User: What surface does this minibinder cover on its target, the carboxypeptidase regulatory-like domain-containing protein from a Planctomycetaceae bacterium?

Target, possibly one domain of the protein: MKKLHCFILFFSLTAFLGCGGKYPLTGKVTFSDDGSPIPECIVFFVKDTFLAQGNVIKADGTYLVGSTGLKDGLPPGEYQVYIAGAQNVTTTPQGENIYTSQIDDKYRSVETSGLAFTVDGKKRRFDIQLDRAPQTGK

Starting binder: DERRRRRRRRRRQIFIFLEARLDFILRKAKNREEKRRLLREAFEYFKEEVRELLGDDEELREMIQRMGEIFLAALA

Computed backbone of the complex, before any changes:
């Protein structure tokens, strides 16, 4: 048996410590028709099972991405993007919430959103324009 | 009075955002250990968000903590 087994595993761990970290990412979410900010939504960034998110809470539509901690950015890679929130909420007298979408439903899944972003440390901003929900079903 | 309405809106927003993240985890995590790890991370993330956005809302932080304990116990 070779005594180098533990040494090789230790070397591999130190090599991983030398790899890149997280990069900051910010942006603004607006409606595509008039450029107005979307004040209340989540921008999800998905890579396999990894998830990062930017919460839009302010009226100006801005977000800062966090992954394992608030506003700590995200690792490099190619992300698919989808949108949660951007809803009108009505609460019934019984306390039940009813949601209607402000944006097109295509944005609610990575398979239909058409949104993607590559994190490489060079681009630190991702501005997103979203189509409004259709008023009439066809 | 307006401050109270804004805090209620912020509390509701946090739960909506938490629910969206939990839905992703429950659908996408491949095994029980990954699901537990992602849930733990999500509940810690949202406890921090309450602290940053609402400051002294200890009731909401405790509710999120309790929800996390229930979810993780159900996966034990």
């Amino acid at each position: 048996m070779k005594k180098l087994h533990c040494f090789i595993l230790f070397f591999s761990l130190t090599a991983f410590l030398g790899c890149g970290g997280k990069y900051p990412l910010t942006g603004k979410v607006t409606f595509s028709d008039d450029g107005s900010p979307i004040p209340e939504c989540i921008v999800f960034f998905v890579k396999d099972t990894f998830l990062a998110q930017g919460n839009v809470i302010k009226a100006d539509g801005t977000y800062l991405v966090g992954s394992t901690g608030l506003k700590d950015g995200l690792p490099p890679g190619e992300y698919q993007v989808y949108i949660a929130g951007a809803q009108n909420v009505t609460t019934t007298p019984q306390g039940e919430n009813i949601y209607t979408s402000q944006i097109d439903d295509k944005y609610r899944s990575v398979e239909t959103s058409g949104l993607a972003f590559t994190v490489d440390g060079k681009k630190r901003r991702f501005d997103i324009q979203l189509d409004r929900a259709p008023q009439t079903g066809k | 009075d307006e401050r109270r309405r804004r805090r209620r809106r912020r509390r509701r927003q946090i739960f909506i955002f938490l629910e969206a993240r939990l839905d992703f985890i429950l659908r996408k995590a491949k095994n029980r250990e990954e699901k537990r790890r992602l849930l733990r991370e999500a509940f810690e993330y949202f406890k921090e968000e309450v602290r940053e956005l609402l400051g002294d809302d200890e009731e909401l932080r405790e509710m999120i903590q309790r929800m996390g304990e229930i979810f993780l116990a159900a996966l034990a």

Model: Two helices of the 76-residue binder cover a patch of strands and loops. The first crosses target strand residues including Ile42, Phe44, Leu51 and Gln53, while the second lies against the target loop from Gly66 to Lys71. All structures and binding effects here are model predictions, and experiments might show something different.

User: Call the best design so far the parent. What happens with glycine in place of the binder's Arg21 and glutamine in place of its Glu34?

Model: Arg21, on the first helix, touches target Phe44 and Leu51 and hydrogen-bonds to Gln53 and the Ser67 backbone. Glu34, on the second, hydrogen-bonds to target Thr49. This design is predicted to bind much more weakly, and the model cannot place it reliably. Glycine probably sacrifices contacts and loosens the helix, though either mutation could contribute.

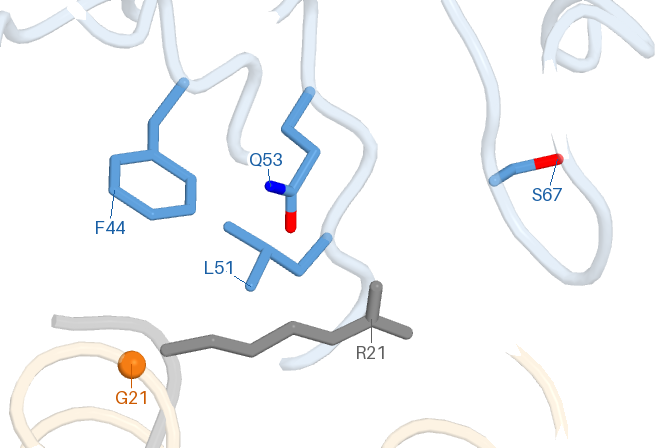
Glycine (orange) in place of Arg21 (gray), overlaid on the parent's pose, with target Phe44, Leu51, Gln53 and Ser67 (blue). In every panel, a dashed line is a polar contact in that particular model; the discussion ignores those that don't recur across predictions.

User: What about tyrosine in place of Phe17 and isoleucine in place of Glu49?

Model: First-helix Phe17 rests on target Ile42, Asn55 and Ile57; second-helix Glu49 hydrogen-bonds to target Asn55 and touches Leu70. Predicted binding is about the same, so the parent stays. The binder shifts, with Tyr17 meeting target Gln53 and Ile49 making only glancing contact. Gains and losses elsewhere may cancel.

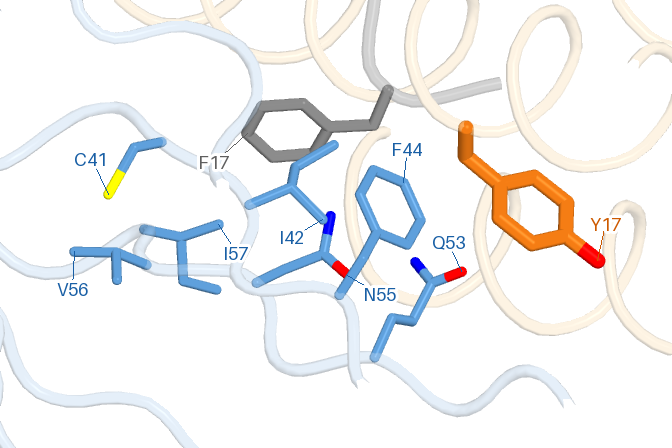
Tyrosine in place of Phe17, with target Ile42, Gln53, Asn55 and Ile57.

User: And proline in place of Ile16, with asparagine in place of Phe24?

Model: Both sit on the first helix. Ile16 has no consistent partner, while Phe24 lies against target Val46, Leu51 and Tyr82. The modelled interaction gets weaker, with no dependable placement. Proline may disrupt the helix, and asparagine may cover that hydrophobic patch poorly.

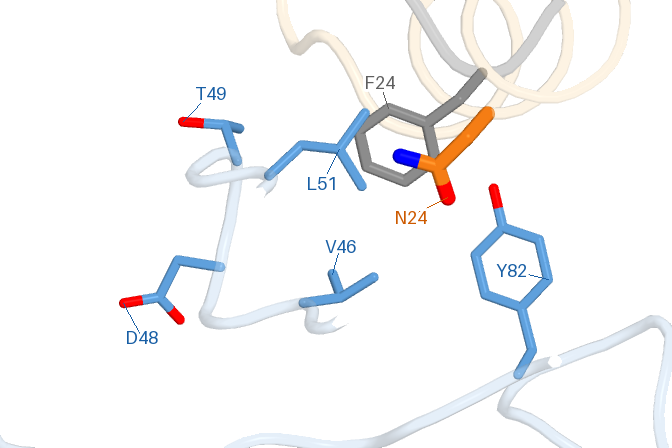
Asparagine in place of Phe24, with target Val46, Leu51 and Tyr82.

User: Glutamine in place of Arg12 and isoleucine in place of Lys30?

Model: First-helix Arg12 grazes target Val89, and Lys30, in a binder loop, grazes target Thr49. The design is less likely to bind, by the model, and its position is uncertain. Such faint contacts do not explain the loss.

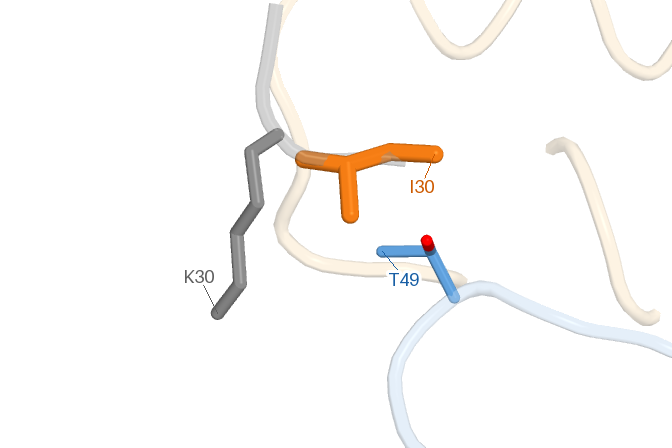
Isoleucine in place of Lys30, with target Thr49.

User: How about isoleucine in place of Phe17 and histidine in place of Arg21?

Model: The parent is still the starting design, with Phe17 on target Ile42, Asn55 and Ile57, and Arg21 reaching target Phe44, Leu51, Gln53 and Ser67. This design is predicted to bind much more tightly and becomes the parent. Ile17 meets target Ile42 and Gln53, while His21 keeps the Leu51 contact and Gln53 hydrogen bond. The binder shifts, and its Arg12 gains target Gln87 and Tyr99. The shorter side chains may together let the helix settle better.

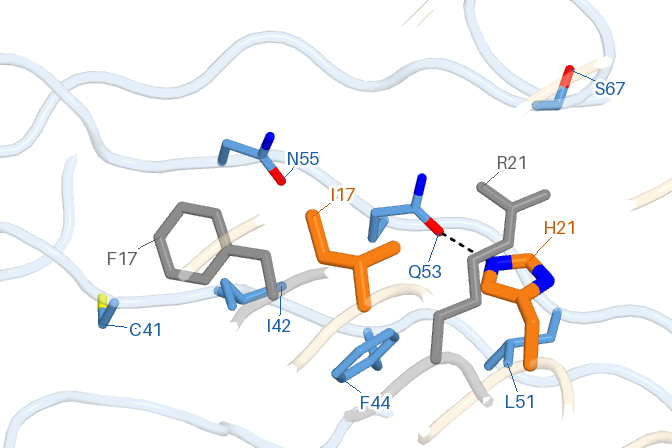
Isoleucine in place of Phe17 and histidine in place of Arg21, with target Ile42, Leu51 and Gln53.

User: What follows from glutamine in place of Glu49 and tyrosine in place of Glu52?

Model: Both glutamates lean on target Leu70 from the second helix. The modelled interaction is essentially unchanged, and the parent stays. Both replacements keep that contact, and Tyr52 also touches target Lys71, suggesting that neither negative charge is essential here.

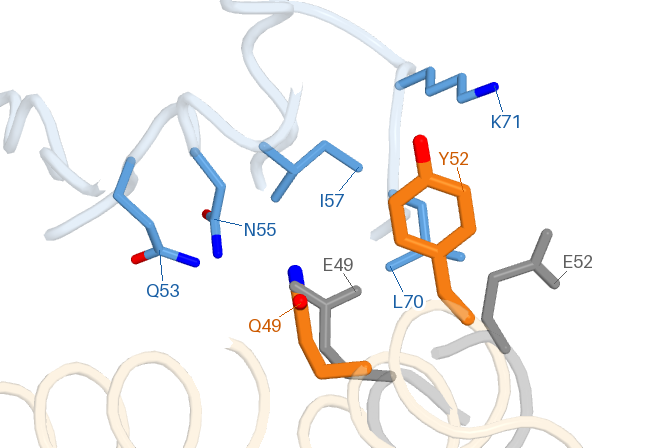
Glutamine in place of Glu49 and tyrosine in place of Glu52, with target Leu70 and Lys71.

User: Glutamate in place of Ile16 and phenylalanine in place of Glu48?

Model: Ile16 now sits against target Ile42, and second-helix Glu48 skims target Leu70. The pair is predicted to impair binding. Phe48 makes fuller contact with Leu70, but Glu16 only brushes target Ile42 and its surroundings. Putting a charge beside that hydrophobic surface may be costly.

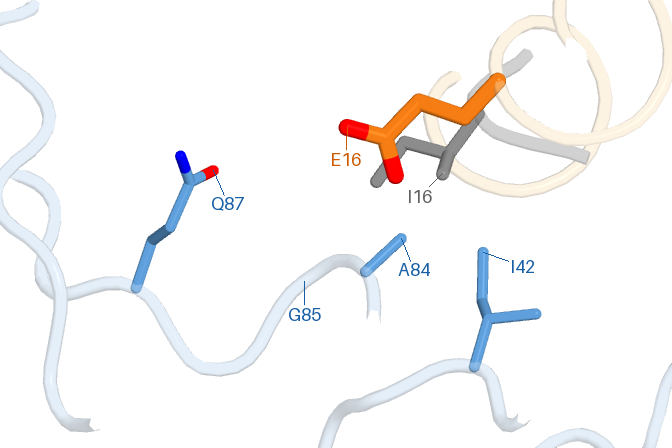
Glutamate in place of Ile16, with target Ile42, Gly85 and Gln87.

User: What of asparagine in place of Ile17 and serine in place of Tyr45?

Model: Ile17 contacts target Ile42 and Gln53, while second-helix Tyr45 lies over target Thr68 and Gly69. By the model, this design is far less likely to bind. No reliable arrangement emerges, plausibly because small polar side chains remove packing from both helices at once.

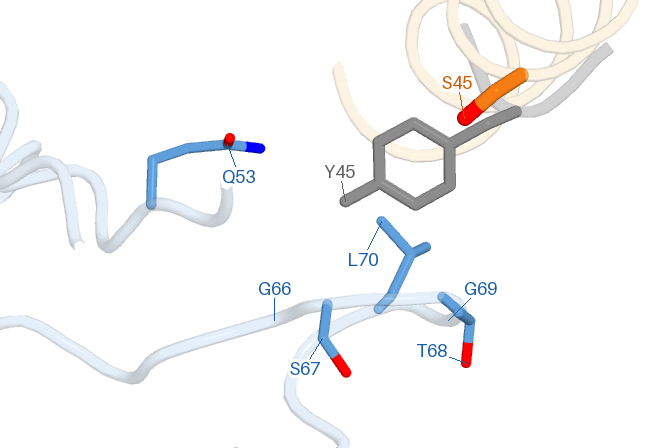
Serine in place of Tyr45, overlaid on the parent's pose, with target Thr68 and Gly69.

User: And arginine in place of Phe24 alone?

Model: Phe24 nestles among target Val46, Thr49, Phe50 and Leu51. The modelled interaction gets much weaker, and the binder has no settled position. A long, charged side chain probably fits poorly where a flat ring lies against largely hydrophobic neighbours.

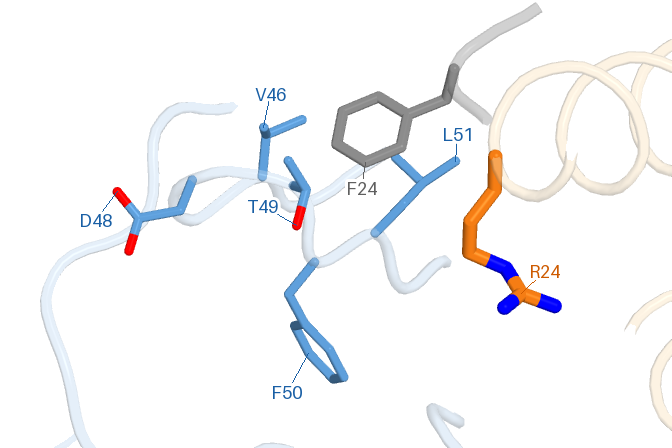
Arginine in place of Phe24, with target Val46, Thr49, Phe50 and Leu51.

User: Methionine in place of Ile17 and leucine in place of Glu48?

Model: Ile17 touches target Ile42 and Gln53; Glu48 scarcely reaches target Leu70. These mutations are predicted to improve binding, and both carry forward. Met17 adds target Asn55 to the existing contacts, and Leu48 rests against Leu70. Methionine's flexible reach and the hydrophobic pairing of leucines could each help.

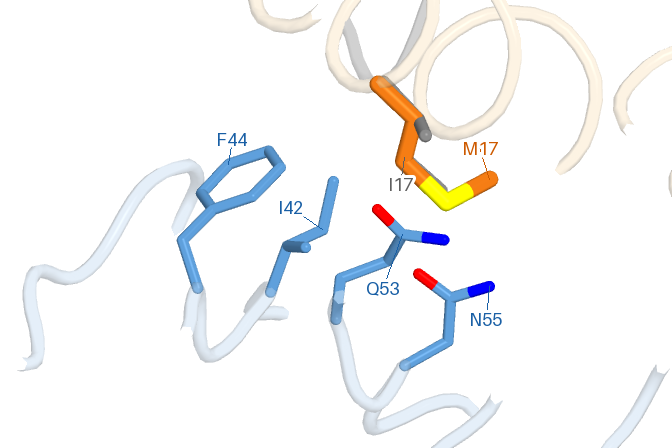
Methionine in place of Ile17, with target Ile42, Gln53 and Asn55.

User: What about asparagine in place of Ile16 and arginine in place of Glu52?

Model: Ile16 covers target Ile42, while Glu52 touches target Leu70 and forms a salt bridge with Lys71. The design is predicted to bind far more weakly and cannot be placed with confidence. Lost hydrophobic contact and repulsion between arginine and lysine are both plausible causes.

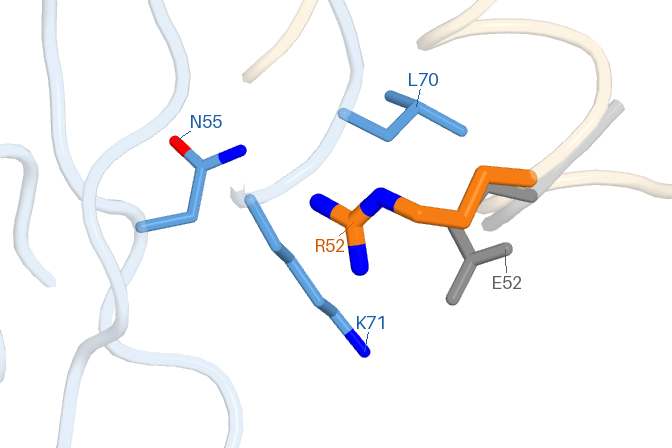
Arginine in place of Glu52, overlaid on the parent's pose, with target Leu70 and Lys71.

User: Methionine in place of Leu38 and glutamine in place of Tyr45?

Model: Second-helix Leu38 grazes target Thr49. Tyr45 spans target Ser67 through Leu70 and hydrogen-bonds to Gln53. The pair is predicted to impair binding greatly. Met38 gains firmer contact with Thr49, but Gln45 merely skims the target loop, which suggests that the broad ring matters.

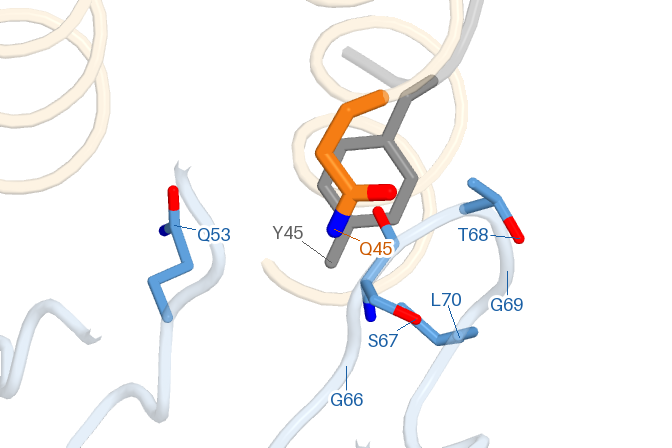
Glutamine in place of Tyr45, with target Gln53 and Gly66 through Leu70.

User: How does tryptophan in place of Arg12 fare with methionine in place of Phe24?

Model: Arg12 hydrogen-bonds to target Gln87 and lies against Tyr99; Phe24 contacts target Val46 and Thr49 through Leu51. The modelled interaction gets weaker. Trp12 meets target Gly85 instead, Met24 retains only Thr49, and binder Tyr45 loses its bond to target Gln53. Neither replacement seems to reproduce the original fit.

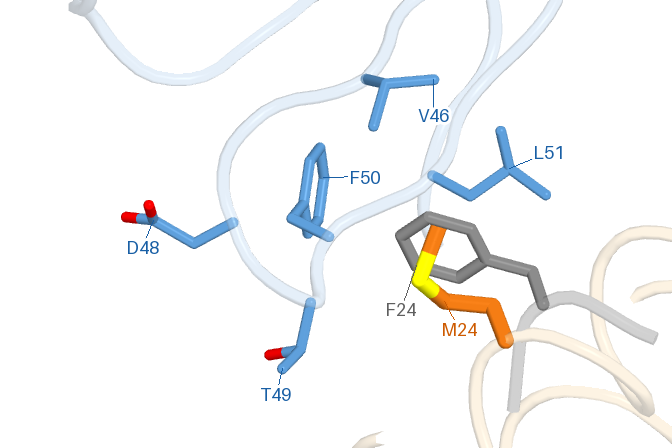
Methionine in place of Phe24, with target Val46, Thr49, Phe50 and Leu51.

User: Phenylalanine in place of Leu48 and aspartate in place of Glu52?

Model: Both parent residues touch target Leu70, and Glu52 pairs with target Lys71. This design is less likely to bind, by the model. Asp52 preserves both interactions, whereas Phe48 hardly reaches Leu70. The rigid ring may fit less well than leucine, though the shorter aspartate could also matter.

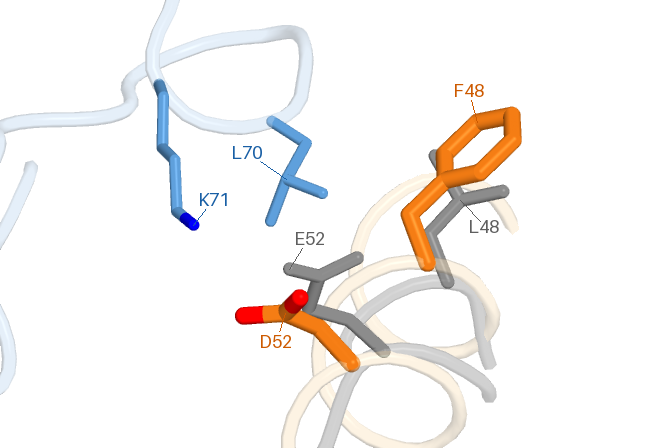
Phenylalanine in place of Leu48 and aspartate in place of Glu52, with target Leu70 and Lys71.

User: And glutamine in place of Ala20, with histidine in place of Phe24?

Model: First-helix Ala20 touches target Phe44, and Phe24 still occupies the patch around target Val46 and Leu51. The modelled interaction gets stronger, making this the parent. Gln20 keeps Phe44 and adds packing and a hydrogen bond with target Tyr82. His24 touches target Thr49 and Leu51 and hydrogen-bonds to the backbone of Asp48 and Thr49, while binder Lys28 also reaches Thr49. Both replacements may help by combining packing with hydrogen bonding.

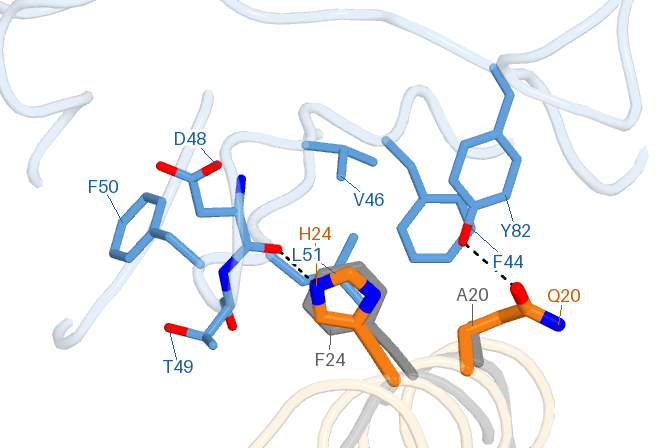
Glutamine in place of Ala20 and histidine in place of Phe24, with target Phe44, Asp48, Thr49 and Tyr82.

User: Leucine in place of Arg32 and phenylalanine in place of Tyr45?

Model: Second-helix Arg32 makes no lasting target contact, while Tyr45 covers target Ser67 through Leu70. The design is predicted to bind more weakly. Phe45 keeps most of that loop but loses Ser67. The hydroxyl may help seat the ring, although an indirect effect of Leu32 remains possible.

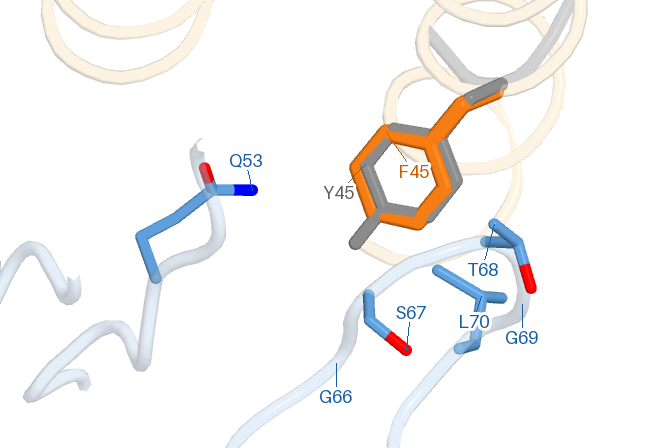
Phenylalanine in place of Tyr45, with target Gln53 and Gly66 through Leu70.

User: What does glutamine in place of Glu49 do by itself?

Model: Glu49 rests on target Leu70. Predicted binding hardly changes, so the parent is kept. Gln49 adds a hydrogen bond to target Asn55, but binder Met17 and Tyr45 lose some contacts, perhaps offsetting it.

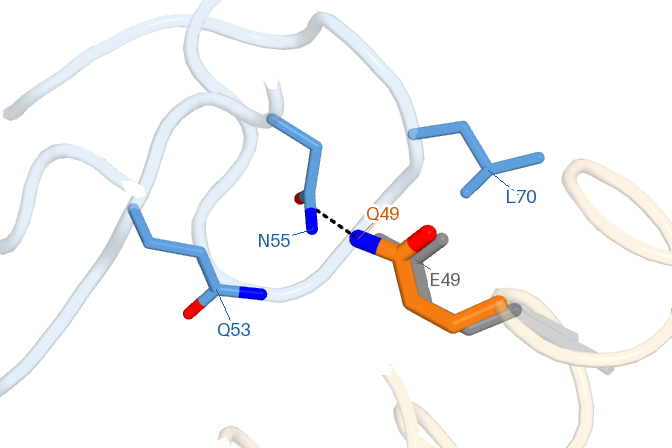
Glutamine in place of Glu49, with target Gln53, Asn55 and Leu70.

User: And methionine in place of Gln13?

Model: First-helix Gln13 touches target Ile42 and hydrogen-bonds to Asn55 and the Val56 backbone. The mutation is predicted to improve binding and is kept. Met13 lies against target Ile42, Asn55 and Ile57. Binder Tyr45 gains target Gln53 and binder Glu49 bonds to Asn55, while Met17 and Tyr45 shed other contacts. Hydrophobic contact with the isoleucines probably outweighs the lost hydrogen bonds.

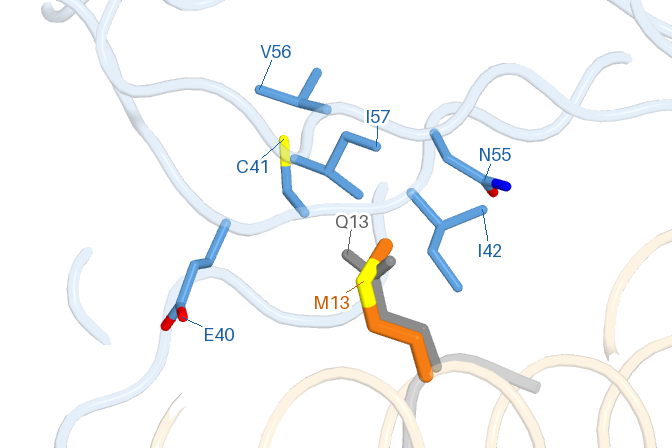
Methionine in place of Gln13, with target Ile42, Asn55, Val56 and Ile57.

User: Which design is best overall?

Model: That one, which is predicted to bind much more tightly than the start. It carries Met13, Met17, Gln20, His21, His24 and Leu48.

Final binder: DERRRRRRRRRRMIFIMLEQHLDHILRKAKNREEKRRLLREAFEYFKLEVRELLGDDEELREMIQRMGEIFLAALA

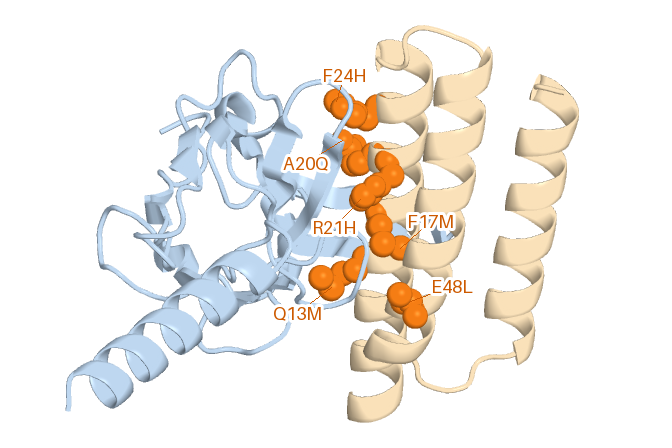
The final complex, with the target pale blue, the binder pale orange and side chains that differ from the start as orange spheres.

User: So what does this target want from a binder?

Model: On the binder's first helix, the predictions favor nonpolar side chains at 13, 16 and 17, covering the target surface around Ile42, Gln53, Asn55 and Ile57. Around them, they favor residues that both pack and make polar bonds: Arg9 with target Glu40, Arg12 with target Gln87 and Tyr99, Gln20 with target Phe44 and Tyr82, and His21 with target Leu51 and Gln53. Position 24 seems to need a ring, and histidine there also bonds to the target's loop backbone.

On the second helix, they favor Tyr45 across target Ser67 to Gly69, Leu48 against target Leu70, and Glu52 beside target Lys71, although tyrosine at 52 and glutamine at 49 are tolerated.

They disfavor proline or polar residues at binder position 16, asparagine at 17, glycine at 21, losing the ring at 24, phenylalanine at 48, arginine at 52, and the tested replacements of Arg12 and Tyr45. Most of this is inferred from paired mutations. The predicted gain from Met13 and loss from Arg24 are the clearest lessons, because each comes from a single mutation.